Mutations in a minibinder designed against the N-glycosidase YbiA

The site considered here on the N-glycosidase YbiA, from Pseudomonadota, poses a problem of mixed chemistry. Its largely helical surface presents a tryptophan, a methionine and several aliphatic side chains among charged groups and exposed backbone. A binder has to cover the nonpolar area while compensating any polar group that it takes out of water.

Target sequence: MDTIYFYDPRRGEFCFLSNLHPRPLVFAGTEYDTPEHAFQVEKALSPRMKNWLKQAPTPELAAVAGDALTEEETVPDWANICVEVMSSIVRAKFDGAEDLKQCLLATGDRKLAECSPIDGEVARFWGEYQGQGENRLGKILMALRAAYRSEK

Starting binder, 75 residues: KKLTEEQKKLIEEVKKGLEELAKEIKEKGITEEDEKFELRVEANLILAQVQPGANFDKEKKEIKKLVEEIKELLK

The predicted pose of the binder on its target:
């Protein structure tokens, strides 16, 4: 079975699949530099922290900064809602970008998996490390691809 | 586990950076929540310098302890 492994947000045919790919999107009425920015902003509880994260100069900084949020600074029950939030953001990314939507559809029926070069719980939750992990980002992308295909 | 001389130097620089950050925090008595957040981000960025491509099991645990100390100072 063919699998598309993606990771690098800036290089390669499949870099557009990364949440860190530098392509702006509109989510819930707000423009974000990347899906990663949107995700980290949703994680932060206070408007002040949300504004800091939104203005991060790179998606990598947004990700590092989101990890620095304390439990008290994080939206309650984040662990239970984060996959739904990611799914909504990923949908907004592709809904707003016809060229990216067509690129996603062009992946056919191949498995999509984010493959981190570094092992960790986060890496295995959203993607895979050496073929092992929950691959939740890949599953979100594949479900969206299927939904688009079934639309008239 | 084998570390190159370049990796050993990087680890020492990262540890020194975190120790200096902890000292500055203790001396200044940081109280502003925005500044506390930014300093926690800085600590995470310093830690991130040793992540890619390194075999750091023992050293990584030591560096992570320094980061946790800094986060405790900033509560």

Every gain, loss and lack of change described here is estimated by computation, as are the structures, and none is measured.

The starting binder meets the target through its second helix. Binder F37 lies against target M49, W52, A65, A68 and L69, and binder V41 and L45 extend the nonpolar contact toward target L61 and V64. Binder D34 pairs with target R48, and binder E38 hydrogen-bonds to target W52. Binder R40 forms a salt bridge with target E73 and a hydrogen bond to the backbone of target A68, while binder N44 bonds to the backbone of target V64. All mutations are in the binder, and each variant is built on and compared with the best design so far, called the reference.

The variant F37->I, R40->M, Q51->F is predicted to destabilize the complex greatly. It cannot be placed reliably on the target, so its contacts are unknown. Isoleucine probably covers less of the nonpolar patch than phenylalanine, and methionine cannot reproduce the bonds of arginine to target A68 and E73.

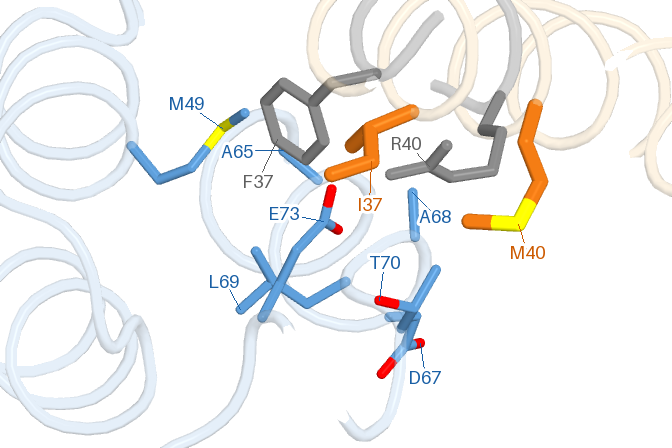
F37->I and R40->M overlaid on the reference pose, with old side chains gray, new ones orange and target residues, including M49, A68 and E73, blue. The close-ups each come from a single predicted structure, whose polar contacts are dashed; only those that persist from model to model count as bonds in the text.

E32->D with G53->I comes out ahead in the prediction. Both positions lie in loops and have no lasting contact with the target before or after, so the contacts do not explain the gain. Replacing glycine may restrict a flexible loop, but neither mutation is tested alone. Both are carried into the new reference.

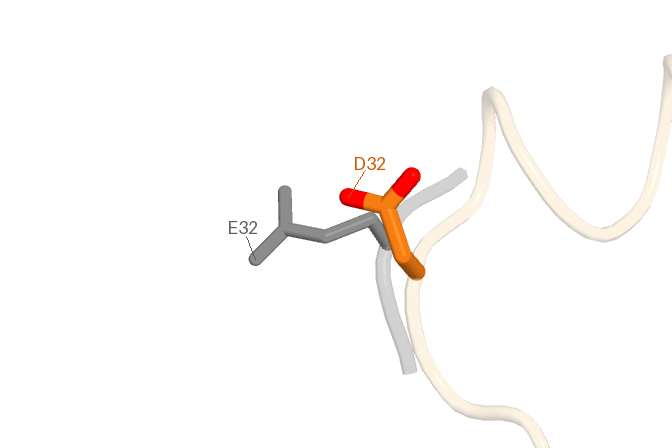
E32->D, with no target residue near enough to be shown.

F37->W with N44->K falls far behind in the prediction. Tryptophan keeps the partners of phenylalanine and adds target L53 and a hydrogen bond to the backbone of target A65. Lysine gives up the backbone bond to target V64, lies along target V64, D67 and A68, and forms a salt bridge with D67. Added contacts can carry costs, here possibly crowding by the larger ring or partial burial of a charge.

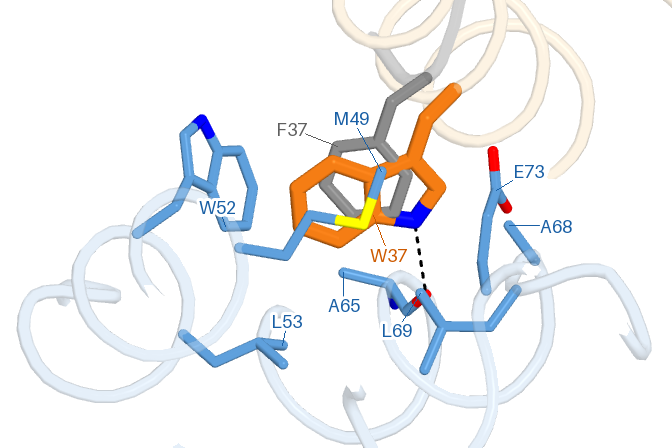
F37->W among target M49, W52, L53, A65, A68 and L69.

Combining F37->I with R40->T is predicted to be strongly destabilizing, and no dependable binding geometry emerges. Threonine is probably too short to reach the partners of arginine, and both new residues are beta-branched, which tends to disfavor a helix.

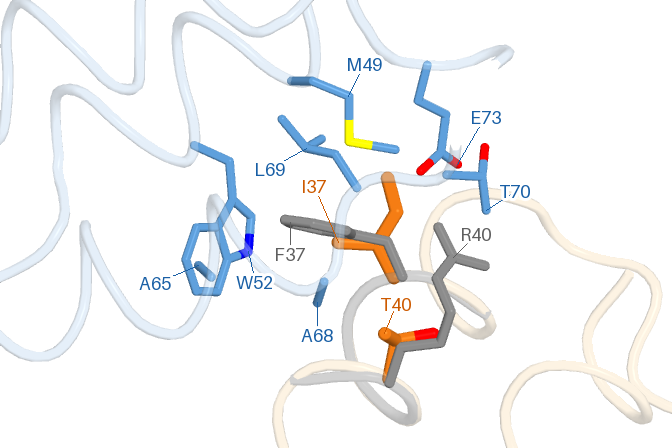
F37->I and R40->T superimposed on the reference pose, near target W52, A68, T70 and E73.

A54->P with D57->E leaves the predicted stability about unchanged. Neither the loop position nor the third-helix position engages the target in either design, and the reference is retained.

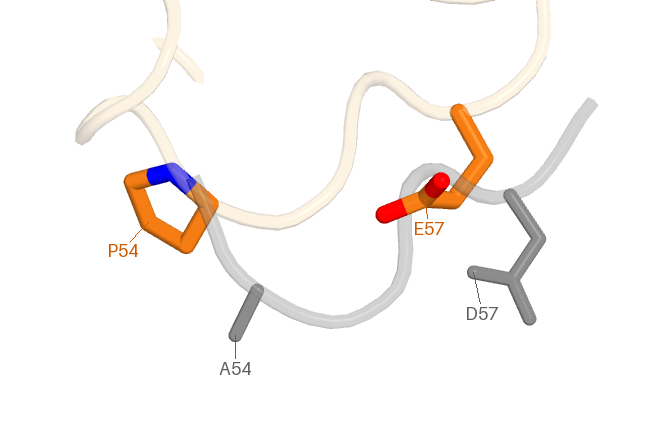
A54->P and D57->E, with no target residue within drawing range.

The combination F37->W, D57->E, L66->I comes out behind in the prediction. Only position 37 touches the target, where tryptophan again reaches L53 and the A65 backbone. Meanwhile binder E38 loses its hydrogen bond to target W52, which suggests that the larger ring may disturb its neighbor.

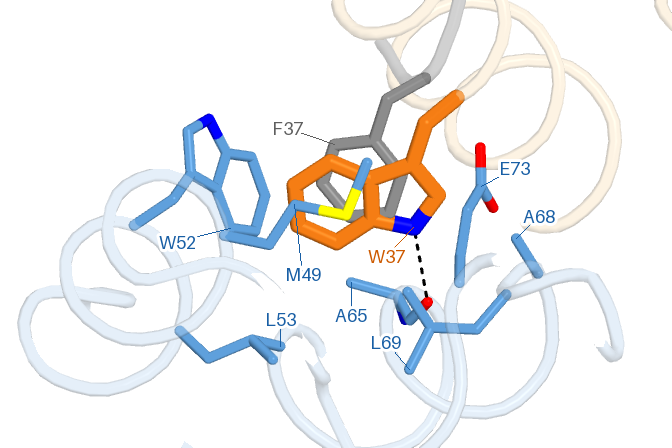
F37->W beside target W52, L53 and A65.

Together, T31->K, N44->K and Q51->P are predicted to destabilize the complex. Binder K44 again trades the bond to the target V64 backbone for a salt bridge with target D67, and position 31 stays clear of the target. Proline removes a marginal contact with target I118 and, lacking a backbone NH, may also distort the end of the second helix.

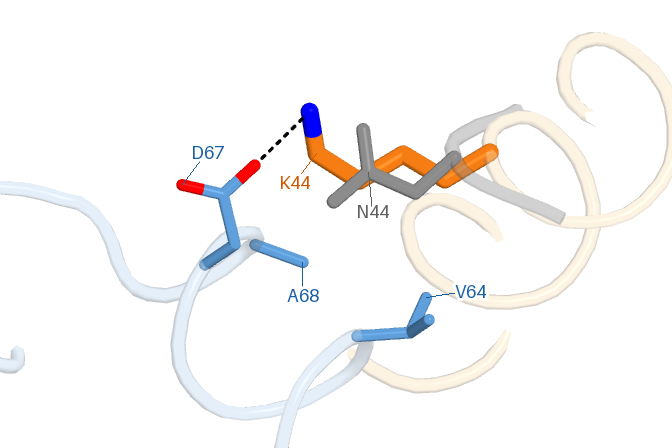
N44->K facing target V64, D67 and A68.

The prediction puts F37->W, N44->K, D57->E far behind the reference. The tryptophan and lysine make the same contacts as when they are paired alone, and binder E57, which makes none, does not rescue them.

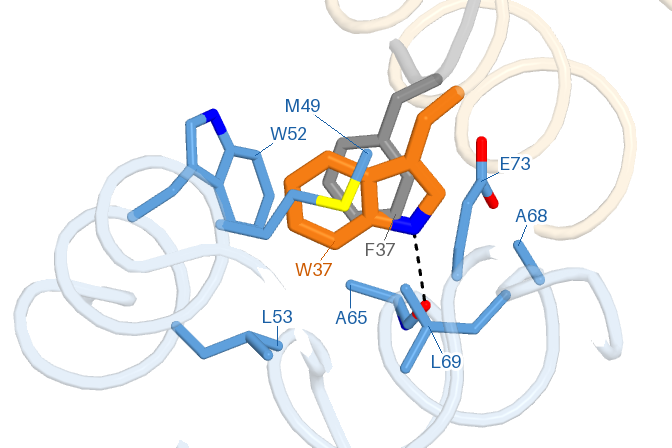
F37->W against the target patch around M49, W52 and L69.

E24->K, Q51->Y and P52->K jointly come out behind in the prediction. Tyrosine only grazes target I118, as glutamine does, and binder K52 loses the faint contact that proline has with it. Position 24, in the first helix, is off the interface. These small differences do not identify a cause.

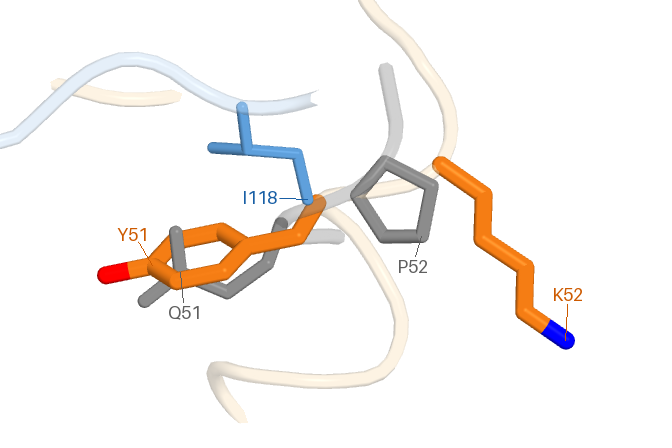
Q51->Y and P52->K near target I118.

For F37->D, N44->D and Q51->R, a large destabilization is predicted, and the binder has no well-defined position. A likely contributor is the aspartate at 37, which would put a charge against the nonpolar patch. The aspartate at 44 cannot donate a side-chain hydrogen bond and may repel target D67.

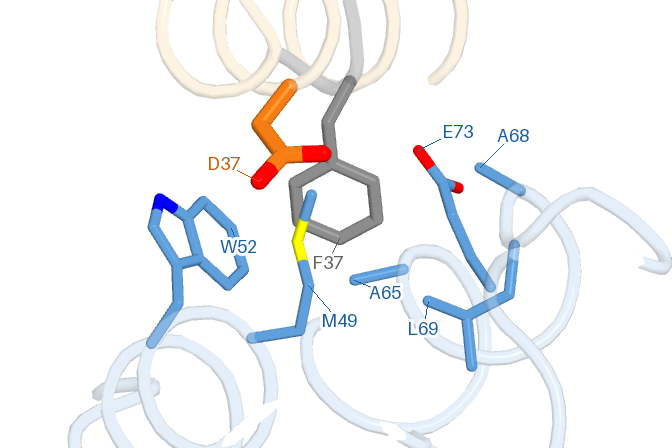
F37->D overlaid on the reference pose, with target M49, W52, A65, A68 and L69.

The variant E27->K, N44->W, I70->L also comes out far behind in the prediction, without a reliable bound arrangement. Of the original residues, only binder N44 contacts the target. Tryptophan may be too bulky to fit beside target V64, although the other mutations could affect the binder's fold.

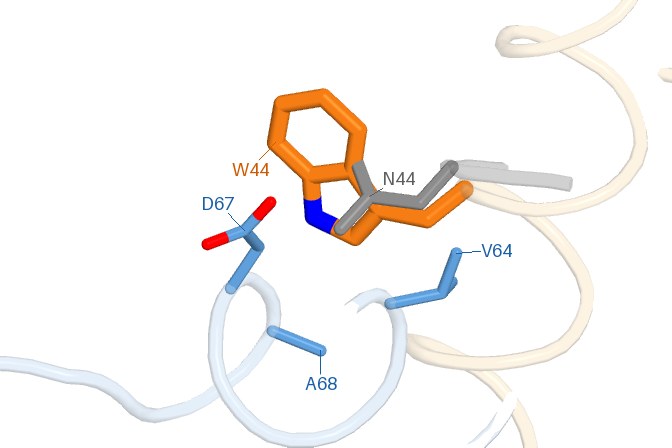
N44->W with target V64, D67 and A68.

Q7->E, E24->L and N44->L come out roughly level with the reference in the prediction and are not kept. The first-helix positions make no target contact. Leucine at 44 loses the backbone hydrogen bond but rests against target V64, D67 and A68, so nonpolar packing may be able to stand in for that bond.

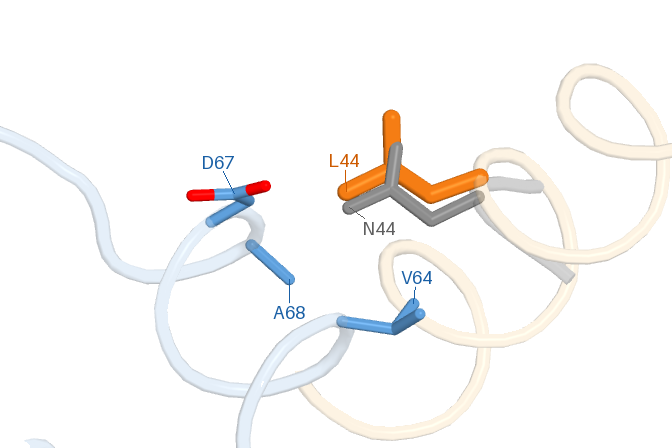
N44->L beside target V64, D67 and A68.

With A43->G, N44->K and Q51->Y, the complex is predicted to be destabilized. Binder K44 pairs with target D67 as before, and binder Y51 now packs against target I118. These gains may be outweighed by the lost bond to the target V64 backbone, or by glycine loosening the interface helix even though it does not touch the target.

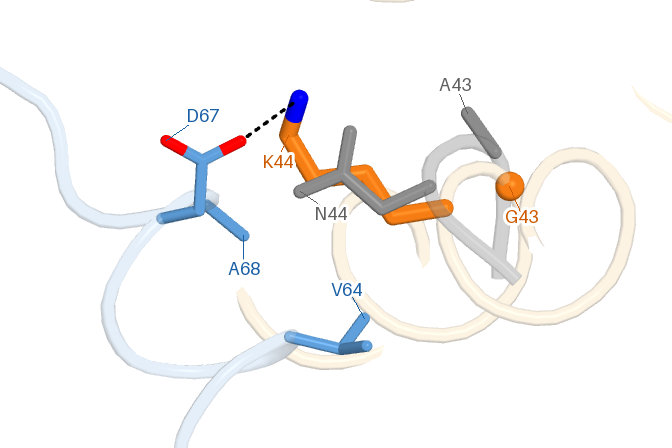
N44->K and A43->G, shown with target V64, D67 and A68.

R40->H with N44->M is predicted to destabilize the complex severely, leaving its geometry uncertain. The pair removes the side chains that bond to the target backbone at A68 and V64. Histidine, shorter than arginine and mostly neutral, is also unlikely to preserve the salt bridge with target E73.

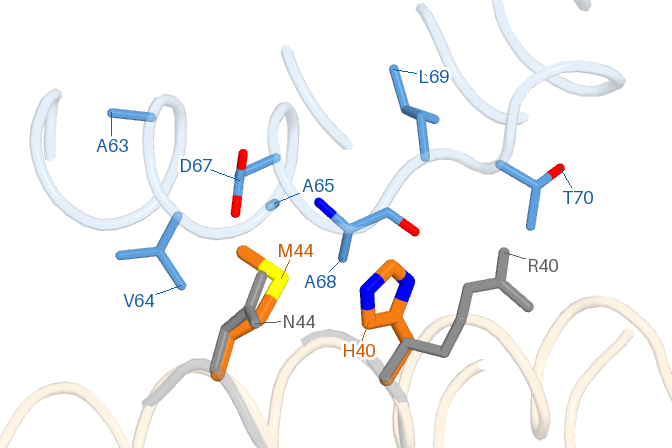
N44->M and R40->H laid over the reference pose, along target V64, D67, A68 and T70.

R40->E with L45->Y lands far behind in the prediction, again with no trustworthy placement. Glutamate would face target E73 with a like charge, and tyrosine may be too large for the space that leucine occupies against target L61 and V64. The two effects cannot be separated.

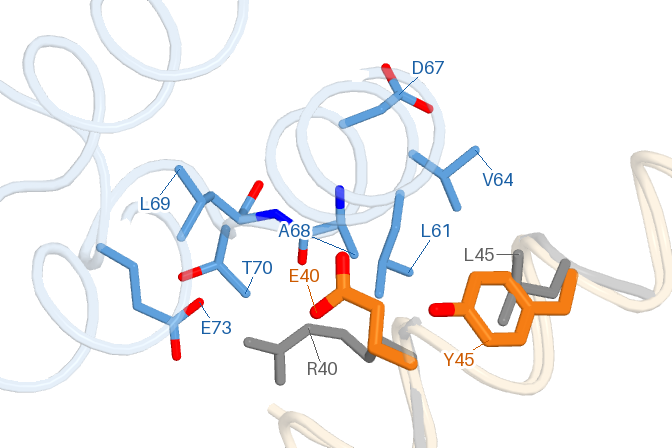
L45->Y and R40->E superimposed on the reference pose, near target L61, V64 and E73.

The combination P52->K, A54->P, D57->E is predicted to stabilize the complex and becomes the reference. None of the new side chains holds a target contact, and the faint touch of binder P52 on target I118 disappears, but binder K75 now rests on target T70. Because A54->P and D57->E are neutral as a pair, P52->K appears to make the difference in this setting, perhaps by subtly repositioning the third helix. It is no general benefit, since the variant joining it to E24->K and Q51->Y falls behind.

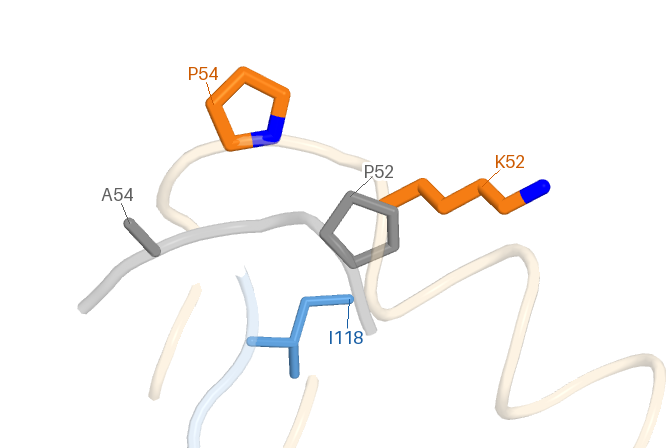
P52->K and A54->P, shown with target I118.

F37->W, E38->Q and N44->K come out far behind this reference in the prediction. Tryptophan makes its usual added contacts, but binder Q38 lies against target W52 without the hydrogen bond. Binder K44 forms a salt bridge with target D67 in place of the bonds that N44 here makes to D67 and the V64 backbone. Binder K71 loses its own salt bridge with target D67, possibly through competition between the lysines, and binder K75 leaves target T70.

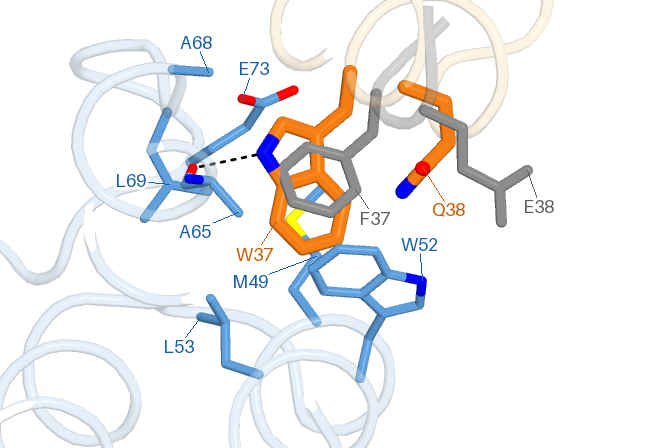
F37->W and E38->Q near target M49, W52, L53 and A65.

F56->Y with K71->V is predicted to destabilize the complex. Loop position 56 is off the interface, whereas valine at 71 abolishes the salt bridge with target D67. Binder N44 also loses its hydrogen bonds to target V64 and D67, and binder L45 parts from target L61, so K71 may help to seat the adjacent helix.

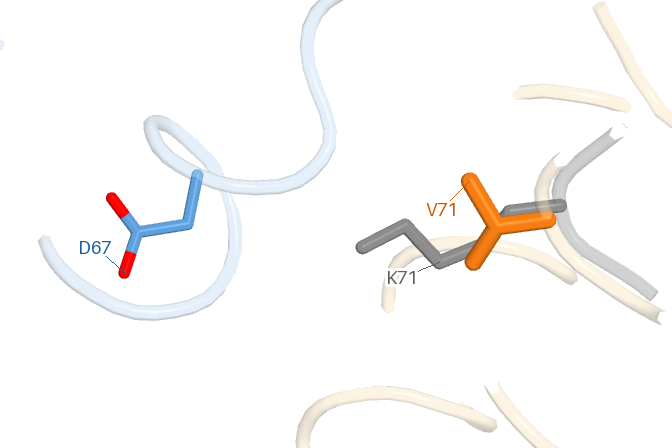
K71->V opposite target D67.

The best design overall carries E32->D, P52->K, G53->I, A54->P and D57->E. It comes out far ahead of the starting binder in the prediction, and its interface is modelled with confidence.

Final sequence: KKLTEEQKKLIEEVKKGLEELAKEIKEKGITDEDEKFELRVEANLILAQVQKIPNFEKEKKEIKKLVEEIKELLK

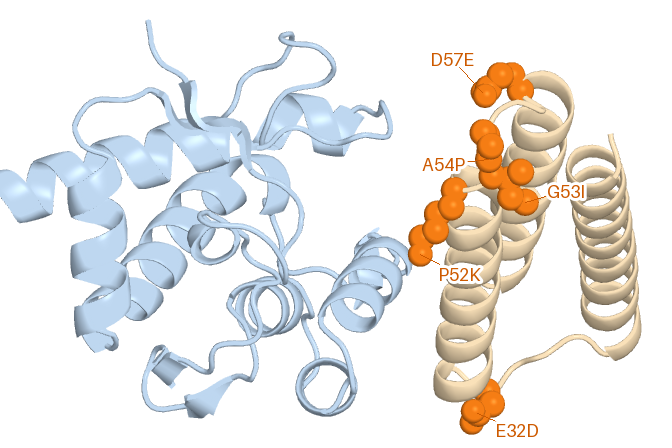
The final complex, with the target pale blue, the binder pale orange and side chains that differ from the start as orange spheres.

For this target, the predictions favor a binder helix with a nonpolar center and matched polar edges. Binder F37 covers the patch around target M49 and W52, with aliphatic V41 and L45 continuing the binder's nonpolar face. Binder R40 supplies the length and charge to reach target A68 and E73. Position 44 suits asparagine, which bonds to target V64 and D67, though leucine appears tolerable. Around these, binder D34, E38 and K71 complement target R48, W52 and D67, respectively.

The predictions disfavor every variant that replaces F37 or R40, places lysine, aspartate, methionine or tryptophan at 44, removes K71, or introduces glycine or proline into the interface helix, although each of these changes comes with other mutations. They favor keeping the central interface side chains and adjusting the binder in and near the loops that flank that helix.